# Editing a nanobody against a molybdopterin synthase sulfur carrier subunit

The target is the molybdopterin synthase sulfur carrier subunit from Actinomycetes, possibly just one domain of it. The binder is a 125-residue nanobody, numbered sequentially rather than by an antibody scheme. Every structure and binding outcome here comes from computation, not measurement.

Target sequence: MEPVRVRLFAAAREAAGTSETTAEVATLGDLLDDLMRRYEDLGPVLTRCSVLLDGTRTTDRATVIPAGGTVDVLPPFAGG

Starting nanobody: QVQLVESGGGSVQAGGSLRLSCAASGRTEDIKFMAWFRQAPGKERENVAVILLDTGATYYAESVKGRFTISRDNAKNTVYLQMNSLKPEDTAVYYCAAYTEDSYSSSDDDFFGYWGQGTQVTVSS

Computed backbone of the complex, before any changes:
Amino acid sequence: MEPVRVRLFAAAREAAGTSETTAEVATLGDLLDDLMRRYEDLGPVLTRCSVLLDGTRTTDRATVIPAGGTVDVLPPFAGG
Amino acid sequence: QVQLVESGGGSVQAGGSLRLSCAASGRTEDIKFMAWFRQAPGKERENVAVILLDTGATYYAESVKGRFTISRDNAKNTVYLQMNSLKPEDTAVYYCAAYTEDSYSSSDDDFFGYWGQGTQVTVSS
């Protein structure tokens, strides 16, 4: 089973201390929980980030992440 | 270092279209994503669109979804903003921005380390 690839940018990269990591998770919610457990400073940052799953913005914690999928954690975008 | 130069701004009637260009030069291989921002008089600068250069993934502010399209030509190190169905509310200075991993700092609210000079877009009713 290929792990999920996670790429971290800007504040998320700084909070985690790395630009990328991997996780063996099935859903977006499990990924976010896994990242917060592994990176103490990432939790507050993640609440503001835009998260893309294979290039598509994804907010539903129940969303299934395909094996070998890529999740990009981007800085918050101004919006309404 | 990276330099960004915007072009394509101008005046147009409501309902019209404009295409903005942002040419990147310098160490362009270090750029991970680029974005368009805009700042109307008396307002804070806001993100309009983002594109990840390696995958082509895009993100848009709700106020421009369906009307604006960000795109890229990696061979020319250029991103574009196609603006359709323009409204007077779109009047602003539009800025191109680029993110590289080496230019970001948590003490700097500017997530994008490199910015263009801005190009004016004016939409009259």
């Amino acid at each position: 089973m290929e792990p999920v690839r996670v790429r971290l940018f800007a504040a998320a990269r700084e909070a985690a201390g790395t630009s990328e990591t991997t996780a063996e998770v099935a859903t977006l919610g499990d990924l976010l929980d896994d990242l917060m457990r592994r990176y103490e400073d990432l939790g507050p940052v993640l609440t503001r980030c835009s998260v893309l799953l294979d290039g598509t913005r994804t907010t539903d914690r129940a969303t299934v992440i395909p094996a070998g999928g890529t999740v990009d954690v981007l800085p918050p975008f101004a919006g309404g | 270092q990276v330099q960004l130069v915007e072009s394509g701004g101008g005046s147009v009637q409501a309902g019209g279209s404009l295409r903005l260009s942002c040419a990147a030069s310098g160490r362009t291989e270090d750029i991970k994503f680029m974005a368009w921002f805009r700042q109307a008089p008396g307002k804070e600068r806001e993100n309009v669109a983002v594109i990840l250069l390696d995958t082509g993934a895009t993100y848009y502010a709700e106020s421009v979804k369906g009307r604006f399209t960000i795109s890229r030509d990696n061979a020319k190190n250029t991103v574009y903003l196609q603006m359709n169905s323009l409204k007077p509310e779109d009047t602003a200075v539009y800025y191109c921005a680029a993110y590289t991993e080496d230019s970001y700092s948590s003490s700097d609210d500017d997530f994008f380390g490199y910015w263009g000079q801005g190009t004016q877009v004016t939409v009259s009713s």

In the starting model, CDR1 sits on target F9, L74 and P75. CDR2 covers target L52, D72 and L74, and its D54 forms a salt bridge with target R7. CDR3 lies along target A10 to E14 and reaches P75 and P76, while binder N47, V50 and Y59 surround target F77.

Edits always refer to the binder. Each variant is compared with the parent sequence, the leading design at that point.

## 1. Y59H + Y99N + S105P

Y59 in CDR2 rests against target R57 and F77. In CDR3, Y99 covers target F9 and A10 and hydrogen-bonds to the A10 backbone, while S105 has no consistent contact.

Predicted binding is much weaker, and the variant is dropped. No reliable complex emerges. Shrinking two contacting tyrosines may be responsible, but proline could also distort the loop.

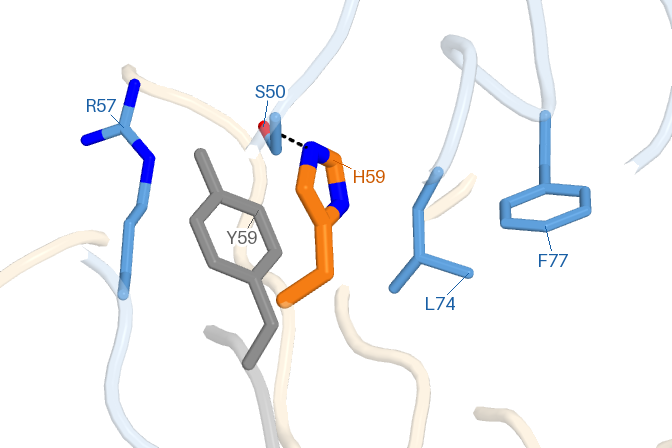
Y59H near target S50, R57, L74 and F77, with the old side chain gray, the new one orange and target residues blue. Dashes in these pictures mark polar contacts in a single prediction; the text goes by what most predictions agree on, which may be fewer bonds.

## 2. F33Y + Y59R + Y104H

F33 in CDR1 touches target F9, L74 and P75, and Y59 meets target R57 and F77. Y104 in CDR3 lies against target A10, A11 and E14.

Computed binding goes down, so the parent sequence stays. The binder's placement is uncertain. An arginine near target R57 could be repelled, and a hydroxyl at 33 may suit its nonpolar surroundings poorly, but neither idea is tested alone.

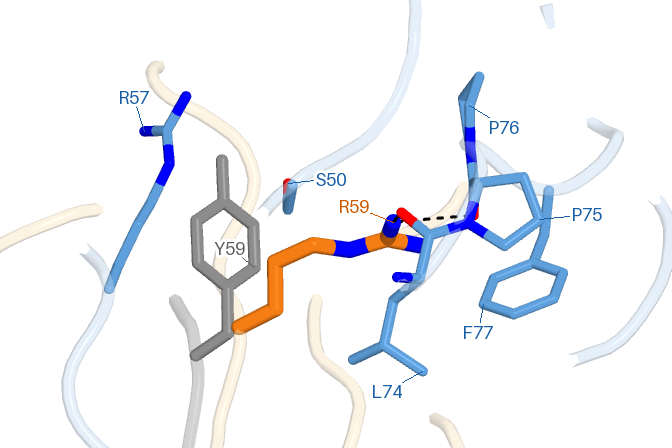
Y59R beside target S50, R57 and L74 to F77.

## 3. Y59G + S106Y + F111P

Y59 contacts target R57 and F77. In CDR3, S106 grazes target E14, and F111 leans on target P75 and P76.

The combination is predicted to be tolerated, with no clear gain, and is not kept. G59 only brushes target L52, Y106 still grazes E14, and P111 retains target P75. The binder repositions, bringing its V50 onto target L74 and its L52 onto target F9, which may offset the lost ring contacts.

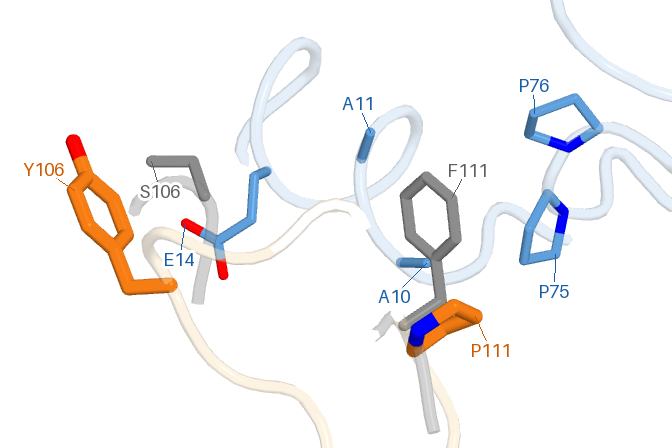
F111P and S106Y with target A10, A11, E14, P75 and P76.

## 4. A57G + Y59Q + F111Y

A57 in CDR2 sits against target G55. Y59 touches target R57 and F77, and F111 touches target P75 and P76.

These edits are expected to enhance affinity, and the variant becomes the parent sequence. Q59 hydrogen-bonds to target S50 while keeping F77. Y111 contacts target A10 and P75 and hydrogen-bonds to the P76 backbone. G57 makes only light contacts, and binder Y104 gains a hydrogen bond to target E14. The added polar pairings plausibly help, though no single edit can take the credit.

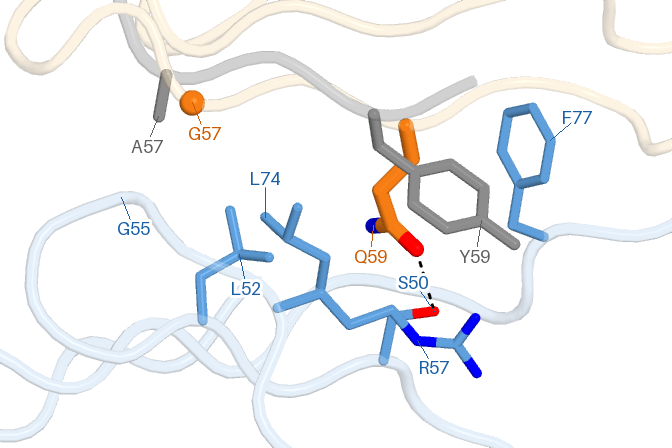
Y59Q and A57G near target S50, L52, G55, R57 and F77.

## 5. Q59E

Q59 hydrogen-bonds to target S50 and rests against target F77.

Computed binding is essentially unchanged, and Q59 stays. E59 keeps both contacts and adds a salt bridge with target R57. The cost of stripping water from two charged groups may cancel their attraction.

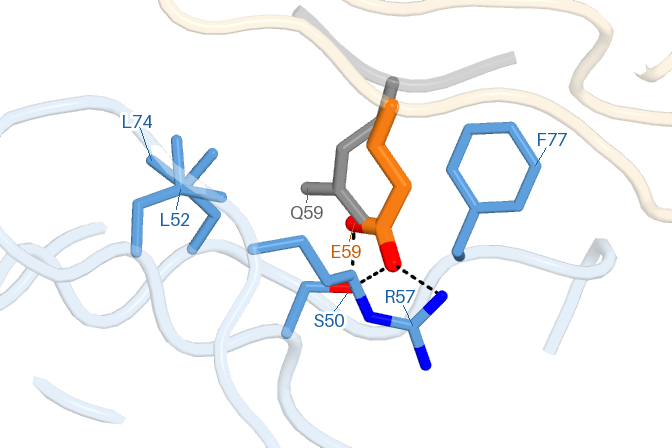
Q59E with target S50, R57 and F77.

## 6. D54E + G57D + Y104D

Binder D54 pairs with target R7, and G57 skims target L52 and G55. Y104 touches target A10 and hydrogen-bonds to target E14.

This set is predicted to be severely damaging and is discarded. The model finds no dependable binding arrangement. D104 could repel target E14, D57 adds charge where there was no side chain, and the longer E54 may misalign the salt bridge.

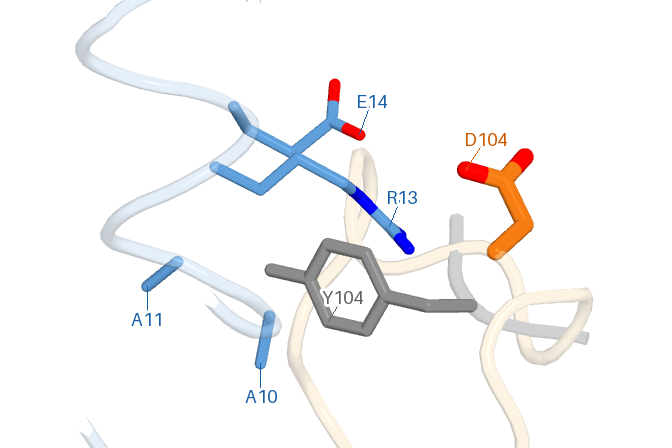
Y104D beside target A10, A11, R13 and E14.

## 7. Y104T

Y104 lies against target A10 and E14, hydrogen-bonding to the latter.

Predicted binding is stronger, and T104 is carried forward. Threonine itself only brushes target R13 and E14. However, binder Y111 now reaches target A11 and hydrogen-bonds to E14, and framework R45 forms a backbone hydrogen bond with target G79. Binder K32, F33 and Q59 lose their hold on target F9, P75 and F77, respectively. Removing the large ring seems to let Y111 settle against the target's helix.

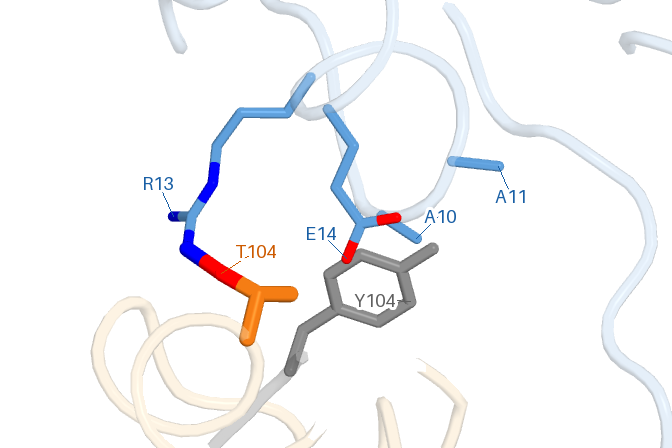
Y104T with target A10, A11, R13 and E14.

## 8. F112V

F112 in CDR3 rests against target F77.

The edit is expected to reduce affinity, so F112 remains. V112 makes no lasting contact, probably because it is too short. Binder F33 also loses target F77, and Y111 loses its hydrogen bond to target E14. Gains elsewhere, including a hydrogen bond from Y99 to target R13, apparently do not compensate.

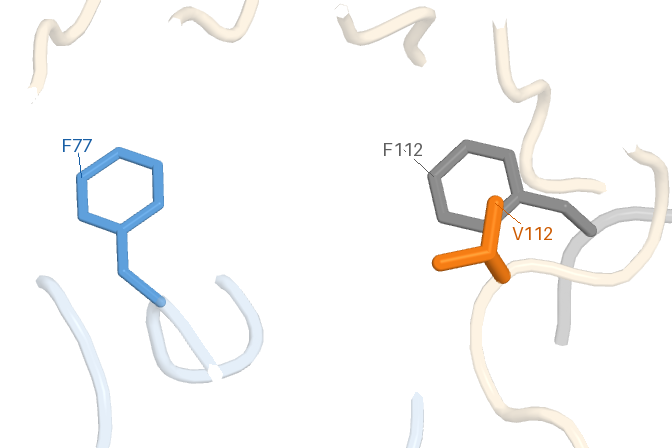
F112V next to target F77.

## 9. T58A

T58 in CDR2 has only glancing contact with target L52 and G55.

Computed binding goes down, and the edit is rejected. A58 still grazes target G55, so its own contacts explain little. Elsewhere, binder F33 and F112 lose target F77, and R45 loses its bond to target G79, despite added contacts with target F9, L52 and P75. Threonine may help indirectly by supporting the local backbone shape.

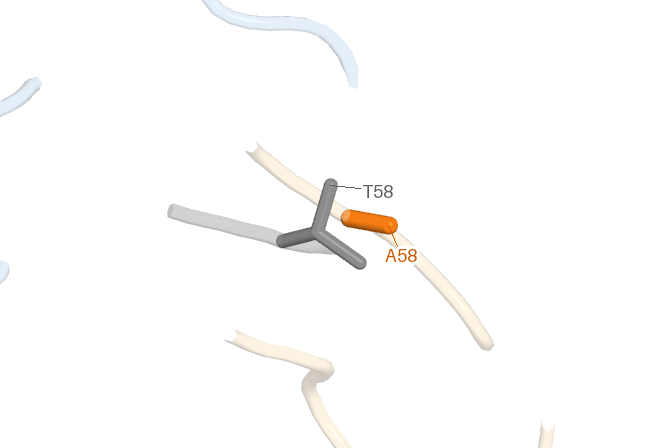
T58A, with no target residue close enough to be drawn.

## 10. Y99L

Y99 covers target F9 and A10 and hydrogen-bonds to the A10 backbone.

Predicted binding is far weaker, and Y99 is retained. The binder no longer has a well-defined position. Leucine is hydrophobic but offers neither a flat ring nor a side-chain hydrogen bond, so this site probably needs one or both.

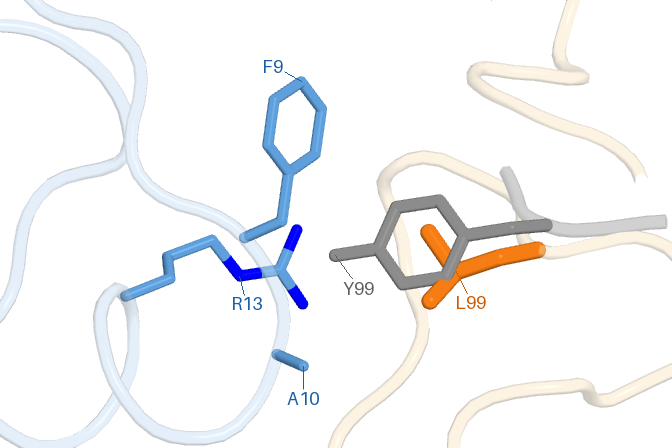
Y99L near target F9, A10 and R13.

## 11. Q59E + Y99V + D108Y

Q59 hydrogen-bonds to target S50, and Y99 engages target F9 and A10. D108 in CDR3 has no regular partner.

Computed binding falls steeply, leaving the parent sequence in place. No trustworthy complex is predicted. Y99V is the likeliest cause, since Q59E was neutral earlier and replacing Y99 alone was very costly, although D108Y may contribute.

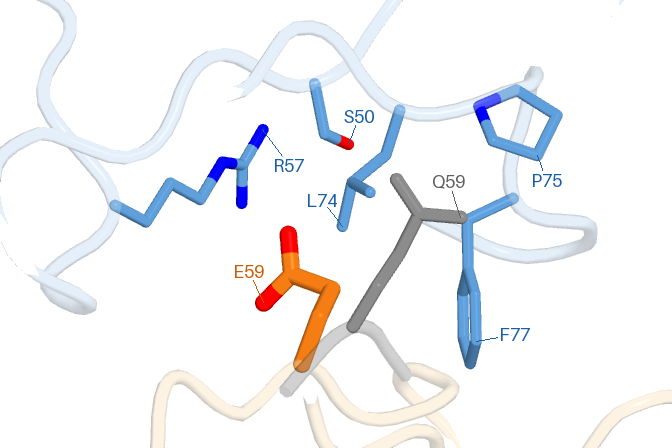
Q59E among target S50, R57, L74, P75 and F77.

## 12. F33L + L52I + T55I

F33 contacts target F9, L74 and F77. In CDR2, L52 touches target F9, D72 and L74, while T55 skims target R7, G55 and D72.

The trio is predicted to be advantageous and forms the new parent sequence. L33 keeps target F9 and L74, and I52 keeps target D72 and L74. I55 settles against target D54, G55 and T70. Binder Q59 gains target L74, and Y99 hydrogen-bonds to target R13. The three aliphatic side chains may fit this face more closely, though their contributions cannot be separated.

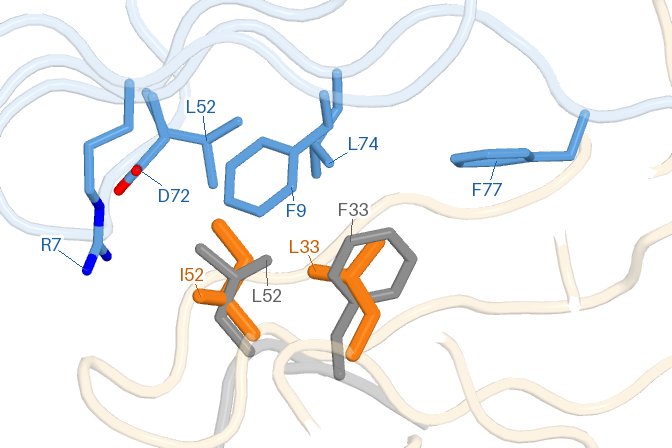
L52I and F33L with target F9, L52, D72, L74 and F77.

## 13. F112A

F112 still lies against target F77.

This edit is expected to reduce affinity sharply and is not adopted. A112 makes no persistent contact, and neighboring Y111 leaves target A11 and E14 for P75. Binder E101 gains a hydrogen bond to target S19, seemingly to little benefit. As with valine, the losses suggest that the ring both holds target F77 and positions Y111.

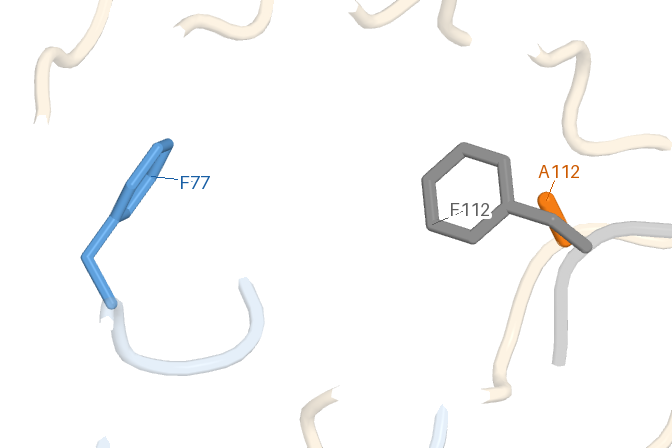
F112A beside target F77.

## 14. I52N

I52 sits against target D72 and L74.

Predicted binding is much weaker, so isoleucine stays. The model cannot place the binder with confidence. Asparagine is similar in size but polar, and probably makes a poor partner for target L74.

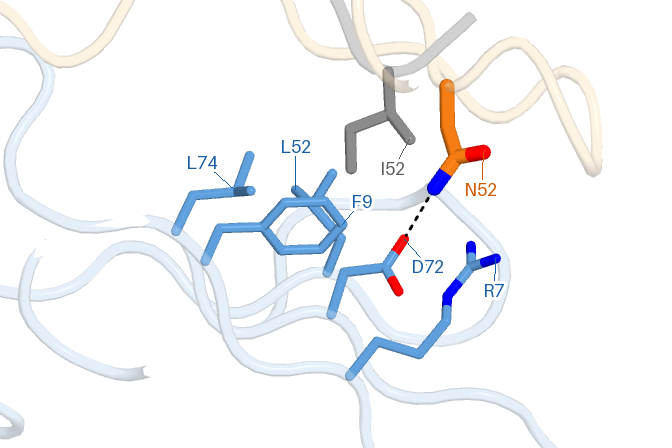
I52N near target R7, F9, L52, D72 and L74.

## 15. K32Q

K32 in CDR1 makes only marginal contact with target F9.

Computed binding goes up, and Q32 enters the parent sequence. Glutamine rests against target F9. A neutral amide may lie beside this hydrophobic ring more easily than a charged, strongly hydrated lysine.

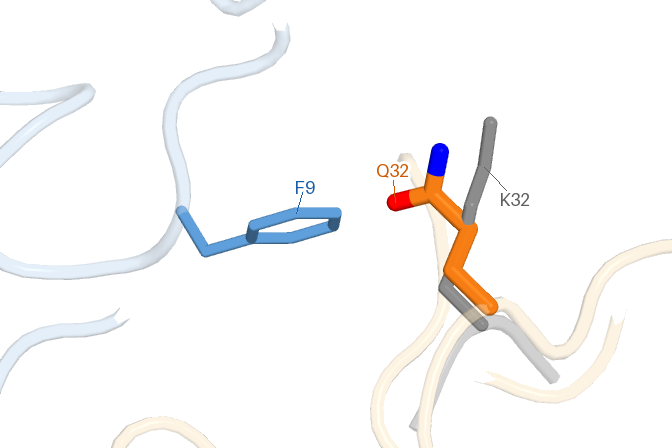
K32Q next to target F9.

## 16. Q32I + V50W + Q59A

Q32 touches target F9, and V50 in CDR2 touches target F77. Q59 contacts target L74 and hydrogen-bonds to target S50 and the P75 backbone.

The set is predicted to be highly damaging and is dropped. I32 keeps target F9, W50 spreads over target S50, L74 and F77, and A59 touches F77 without the hydrogen bonds. The binder moves: its A61 reaches target F77, but L33 loses target F9 and L74, and R45 loses target G79. Tryptophan's bulk may displace it, possibly compounded by the missing glutamine bonds.

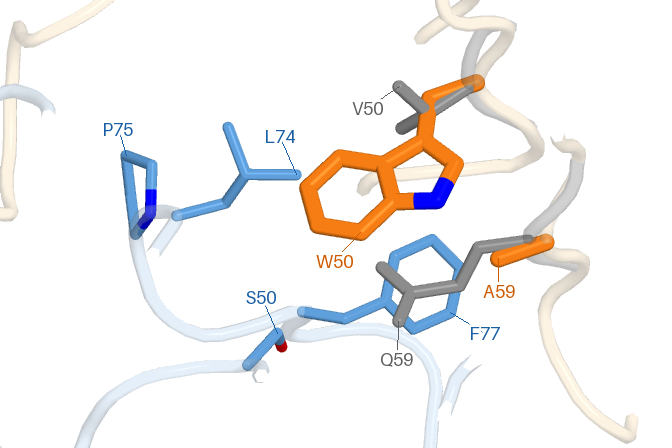
Q59A and V50W near target S50, L74, P75 and F77, with the old binder laid onto the new pose.

## 17. I52L + I55T + Y111F

I52 contacts target D72 and L74, and I55 contacts target D54 and T70. Y111 lies along target A10, A11 and E14, hydrogen-bonding to E14.

Computed binding drops markedly, and the parent sequence stands. All three edits restore starting residues. L52 keeps both contacts and adds target F9, but T55 merely skims target R7 and G55. F111 stays in place without the hydrogen bond. The losses at 55 and 111 are plausible causes, though neither is isolated.

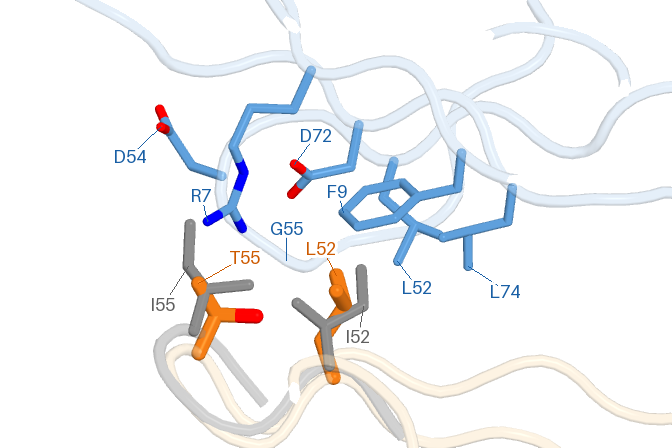
I52L and I55T with target R7, F9, D54, G55, D72 and L74.

## The resulting design

The best design overall is variant 15, carrying K32Q + F33L + L52I + T55I + A57G + Y59Q + Y104T + F111Y. Its predicted binding is far stronger than the starting design's, and its interface is modelled with confidence.

Final nanobody: QVQLVESGGGSVQAGGSLRLSCAASGRTEDIQLMAWFRQAPGKERENVAVIILDIGGTQYAESVKGRFTISRDNAKNTVYLQMNSLKPEDTAVYYCAAYTEDSTSSSDDDYFGYWGQGTQVTVSS

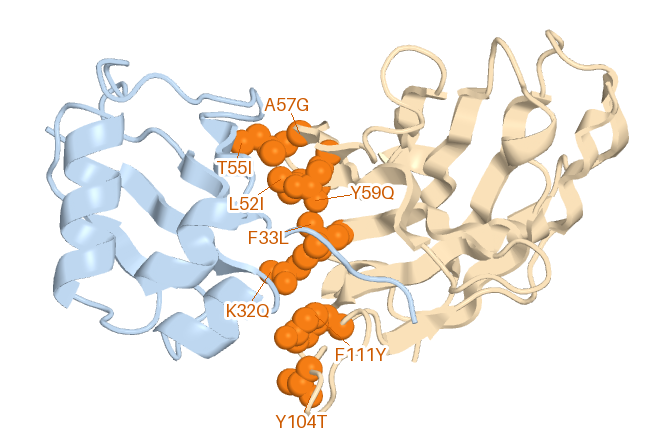
The final complex, with the target pale blue, the binder pale orange and side chains that differ from the start as orange spheres.

## What this target wants from a binder

The predictions favor aromatic residues at key CDR3 positions: Y99 against target F9 and A10, and F112 against target F77. They also favor a small residue such as threonine at 104, which appears to let Y111 hydrogen-bond to target E14.

Around target F9 and L74, the favored side chains are neutral Q32 and aliphatic L33 and I52, with I55 reaching target T70. The evidence for those three aliphatic residues comes largely from combined edits. Glutamine at 59 hydrogen-bonds to target S50 and the P75 backbone, and glutamate there brings no predicted gain. The favored design also retains binder D54 opposite target R7, N47 and V50 against target F77, and the backbone bond from R45 to target G79.

The predictions argue against replacing the rings at 99 or 112 with aliphatic side chains, putting polar asparagine at 52, or trimming T58 to alanine. Tryptophan at 50, arginine at 59 and aspartate at 104 also look unfavorable, though each appears only alongside other edits.